Designing a minibinder against an N-acetyltransferase domain

The target is an N-acetyltransferase domain-containing protein. Its binding site runs from a basic patch and a largely nonpolar helical surface across to acid-rich strands and loops. The binder is a helical protein of 72 residues.

Target sequence: MSKIVLRAAVPDDARECLRIRGLTRENAFSEEDLAALGVTAESWAAGIEDGSCPGYVALVDEQMAGYCFGDSESGEIMVLALLPDYESLGLGRRLLTQMMQDLQGRGFTRLFLACNSDPQVRSYGFYRHLGWTESGQRDEFGDDILEYHFAD

Starting binder: VRSSRRRLLSELSEKERNVAFAKAFLSLTEKQQKIIKEYYEDLKSQGFSPEEIFEEVLEKLLEIAERRRARR

All structures and outcomes here are computed, not measured. Each round makes swaps in the binder and is compared with the baseline, the best design so far.

1. K15→N changes a helix 2 residue that grazes target A46, and Y40→F a helix 3 residue resting on target L37. The pair is predicted to be harmless, and the baseline stays. Both contacts persist, so the tyrosine hydroxyl seems dispensable here.

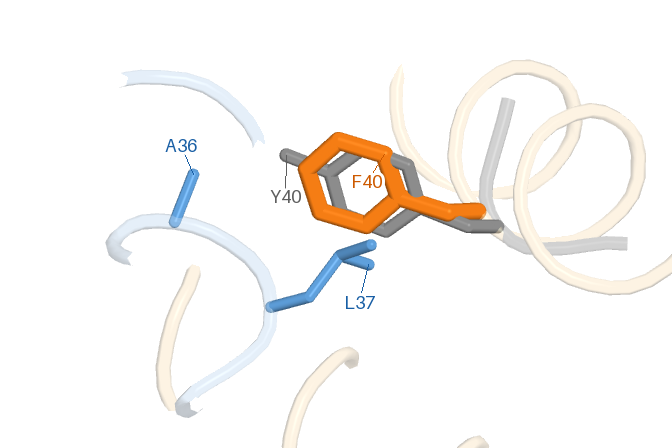
Y40→F beside target A36 and L37, with the old side chain gray, the new one orange and target residues blue. Here and below, any dashes link polar atoms that lie close in one sampled model; a bond that most other predictions lack is treated as absent in the text.

2. F54→L and R68→Q both fall in helix 4. F54 brushes target L37 and G38, while R68 salt-bridges target E76 and lies against F112 and I145. The design comes out behind in the prediction and is dropped. L54 packs against L37, but Q68 only skims the surface. Losing arginine's charge and reach is the likelier cause, though the swaps are not separated.

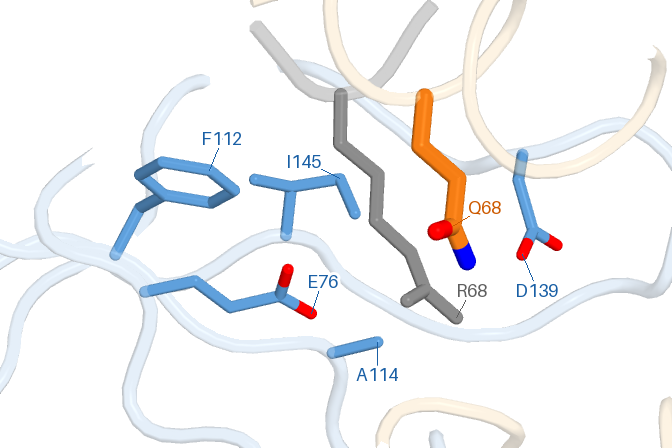
R68→Q with target E76, F112, A114, D139 and I145.

3. Q32→R, in helix 3, replaces a glutamine that hydrogen-bonds to target D139 and leans on F141. It is expected to reduce affinity and is not kept. R32 bridges to target D143, but the D139 bond goes, as does binder K31's bridge to D143. The arginine probably just displaces its neighbor.

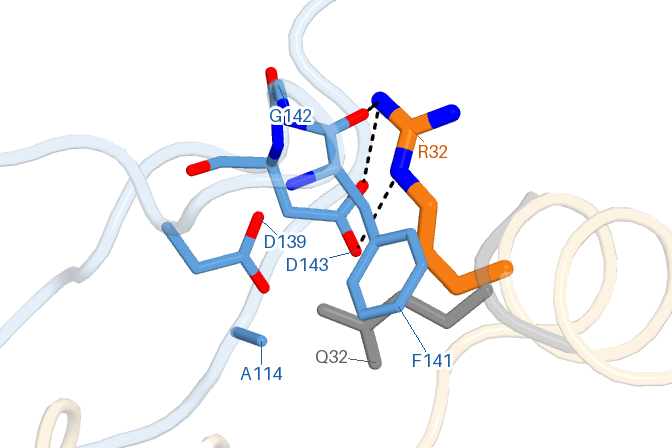
Q32→R with target D139, F141 and D143.

4. L26→Q alters a helix 2 leucine nestled against target W44 and M78. It comes out far behind in the prediction and is discarded. Q26 keeps W44 and hydrogen-bonds to target R21, but loses M78, and binder F21, A22 and K23 also give up contacts. A polar amide seems poorly suited to this greasy spot.

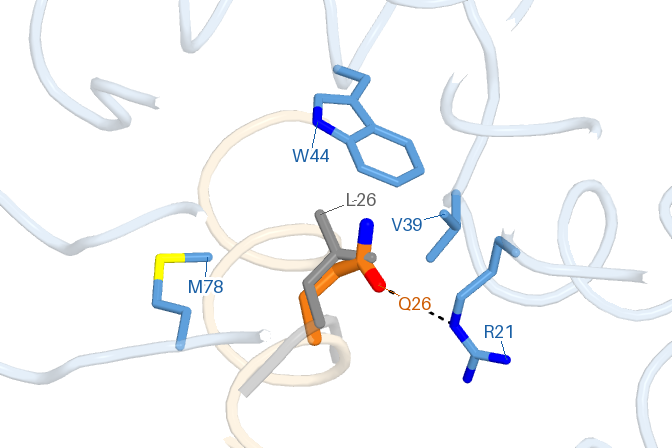
L26→Q with target R21, W44 and M78.

5. Q32→N shortens the residue that meets target D139 and F141, while A65→R changes a helix 4 alanine with no stable partner. Together they are predicted to be helpful and become the baseline. N32 keeps its partners and adds a hydrogen bond to target D143, and R65 bridges to target D71 and E76. Both suit an acidic surface, so either could be responsible.

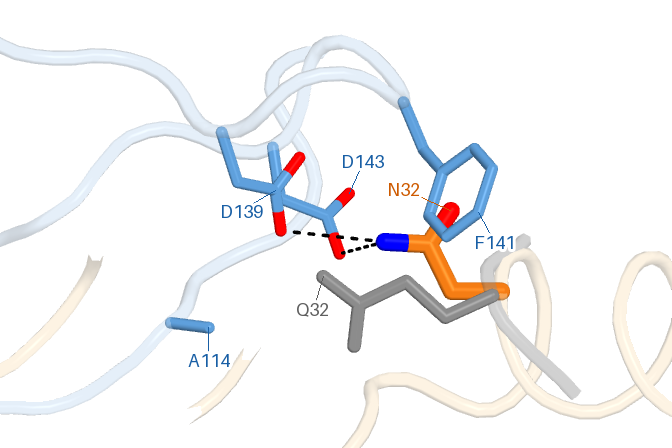
Q32→N with target D139, F141 and D143.

6. F54→Y adds a hydroxyl to the ring that brushes target L37 and G38. The prediction is essentially unchanged, and F54 stays. Y54 makes no lasting contact, suggesting that this ring contributes little.

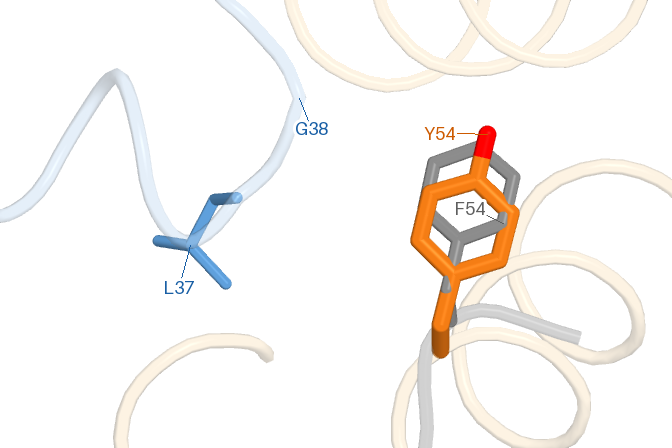
F54→Y beside target L37 and G38.

7. E30→D shortens a helix 3 glutamate that bridges to target R21 and hydrogen-bonds to T24 and the N27 backbone, while F54→M replaces the peripheral ring. The pair is predicted to be harmful and is set aside. M54 touches as lightly as F54, whereas D30 retains only an unfavorable closeness to target E26. Aspartate is probably too short to reach the useful partners.

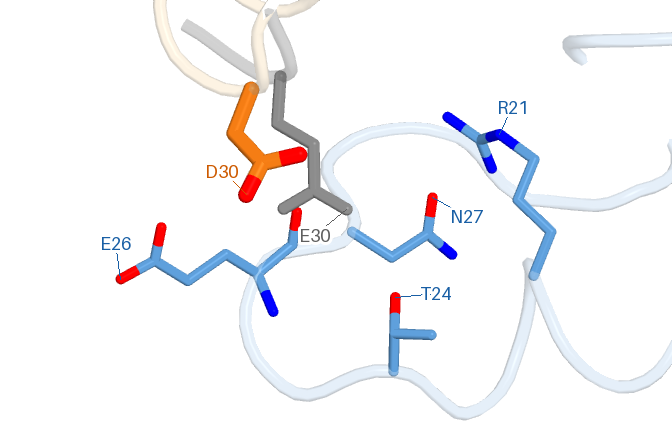
E30→D with target R21, T24, E26 and N27.

8. I64→R puts a charge in helix 4 where isoleucine rests on target E140 and F141. Affinity is expected to fall, so I64 stays. R64 keeps F141 and bridges to target D139, but binder R68 loses its own bridge to D139. As in round 3, the newcomer appears to compete for an occupied acid.

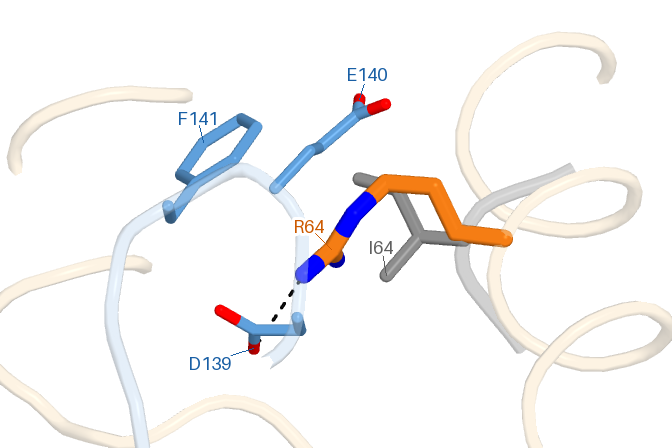
I64→R with target D139, E140 and F141.

9. K23→R and L26→I are both in helix 2. K23 bridges to target D71 and lies along S52, C53 and M78, while L26 now touches target V39 and W44. This design lands far behind in the prediction and is dropped. R23 keeps D71 and M78 but leaves S52 and C53, and I26 trades V39 for M78. Side-chain shape probably matters here, though either swap could be at fault.

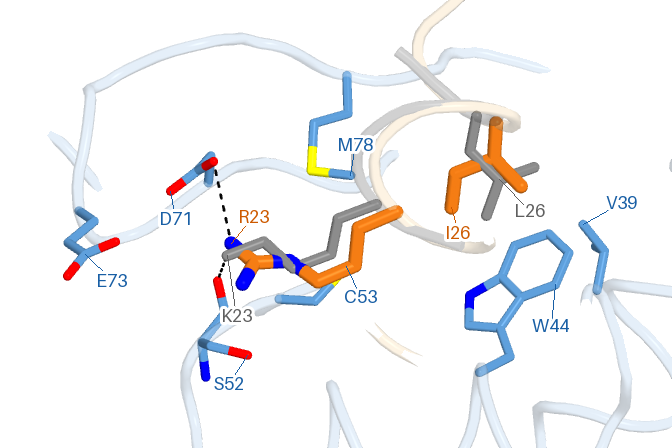
K23→R and L26→I with target V39, W44, S52, C53, D71 and M78.

10. Q33→E changes a helix 3 glutamine that hydrogen-bonds to target R21 and touches F29. R71→A removes a tail arginine close to target R110. The pair is expected to enhance affinity and is carried forward. E33 bridges to target R21 and R25 and bonds to the backbone of A28 and F29. A71 settles against target Q137 and I145, its backbone bonding to R110. Better charge matching at both places is plausible, but the credit cannot be divided.

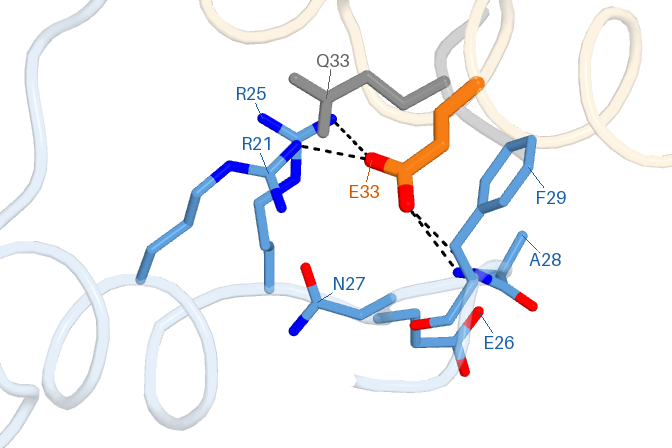
Q33→E with target R21, R25, A28 and F29.

11. A22→L enlarges a helix 2 residue that touches only target S43. It comes out ahead in the prediction and joins the baseline. L22 also reaches target V39 and W44, and binder L26 regains target M78. The leucine probably fills nonpolar space that alanine leaves empty.

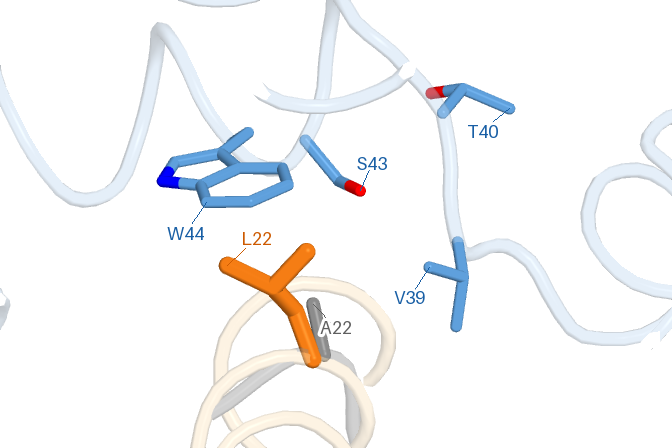
A22→L with target V39, S43 and W44.

12. V19→I changes a helix 2 valine lying on target A46 and G47, and E41→D shortens a helix 3 acid near target D33. The prediction is about level, so neither is adopted. I19 keeps only A46, and D41 is clear of the like charge. These effects may be minor, or may cancel.

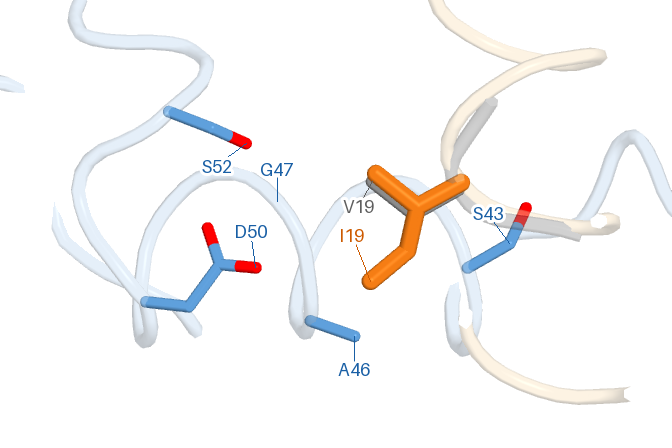
V19→I with target A46 and G47.

13. K34→T changes a helix 3 residue that skims target N27. R68→W replaces the arginine now bridging target E76 and D139 while lying on F112, A114 and I145. The pair is predicted to be harmful and is not retained. T34 still skims N27, and W68 preserves the packing but loses the bridges. With round 2, this suggests that position 68 needs charge as well as bulk.

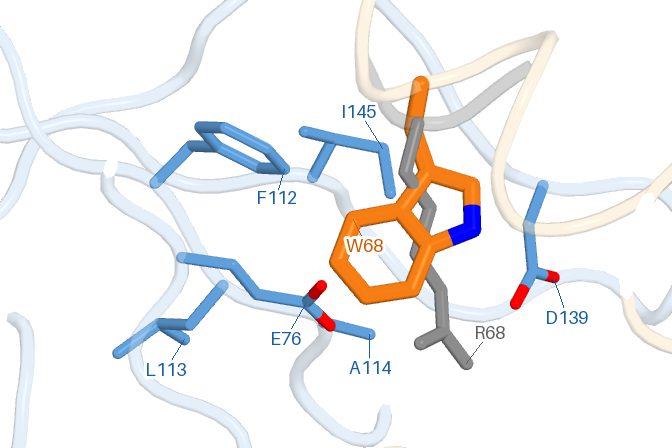
R68→W with target E76, F112, A114, D139 and I145.

14. L28→F sits in the loop between helices 2 and 3, where the backbone hydrogen-bonds to target R25. It is predicted to be harmless, and the baseline holds. F28 keeps that bond and reaches target F141, but binder T29 loses target A114 and D143, perhaps offsetting the gain.

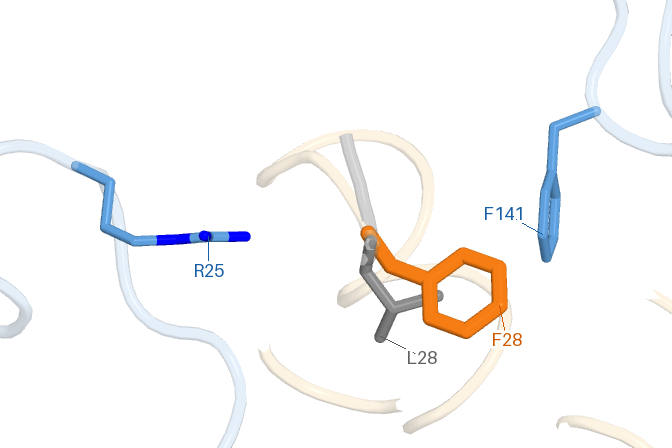
L28→F with target R25 and F141.

15. L26→A trims the leucine on target W44 and M78, and F54→D makes an acid of the ring now resting on target L37. The design comes out behind in the prediction and is left aside. Both new residues make only glancing contact. Lost nonpolar packing is the likely reason, and rounds 4 and 6 point more to position 26.

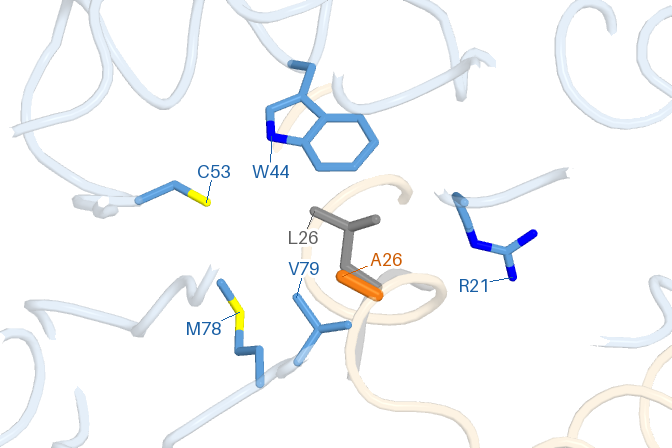
L26→A with target W44, M78 and V79.

16. L22→I reshapes the residue against target V39, S43 and W44, while I36→P changes a helix 3 residue that grazes target F29. The pair is expected to reduce affinity and is dropped. I22 keeps the same partners and P36 packs against F29, so their contacts do not explain the result. Proline may strain the helix.

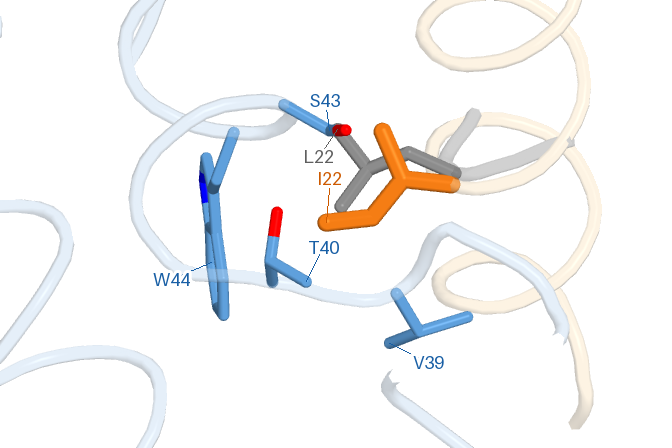
L22→I with target V39, S43 and W44.

The best design comes from round 11 and carries A22→L, Q32→N, Q33→E, A65→R and R71→A. It is far ahead of the start in the prediction, with a confidently modelled interface.

Final binder: VRSSRRRLLSELSEKERNVAFLKAFLSLTEKNEKIIKEYYEDLKSQGFSPEEIFEEVLEKLLEIRERRRAAR

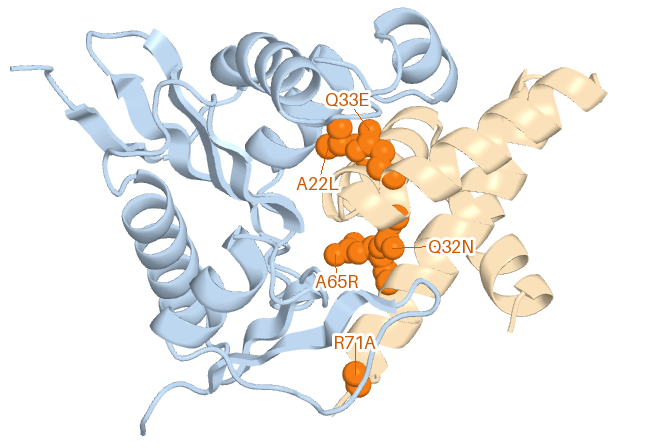
The final complex, target pale blue and binder pale orange, with side chains that differ from the start as orange spheres.

For this target, the predictions favor a nonpolar face on binder helix 2. Leucines at 22 and 26 cover target V39, W44 and M78, flanked by binder F21 and F25, with K23 reaching target D71.

Around that core, they favor matched charges, although much of the evidence comes from paired swaps. Glutamates at binder 30 and 33 face target R21 and R25. Arginines at binder 65 and 68 serve target D71, E76 and D139. A short amide at binder 32 and isoleucine at 64 suit target F141 and its acidic loop, and a small neutral residue at 71 suits the area by target R110.

The predictions argue against changing L26, shortening E30, removing the charge at 68, adding arginines at 32 or 64 that compete for occupied acids and, more tentatively, placing proline in helix 3. Binder positions 15, 19, 28, 40, 41 and 54 appear to tolerate modest changes.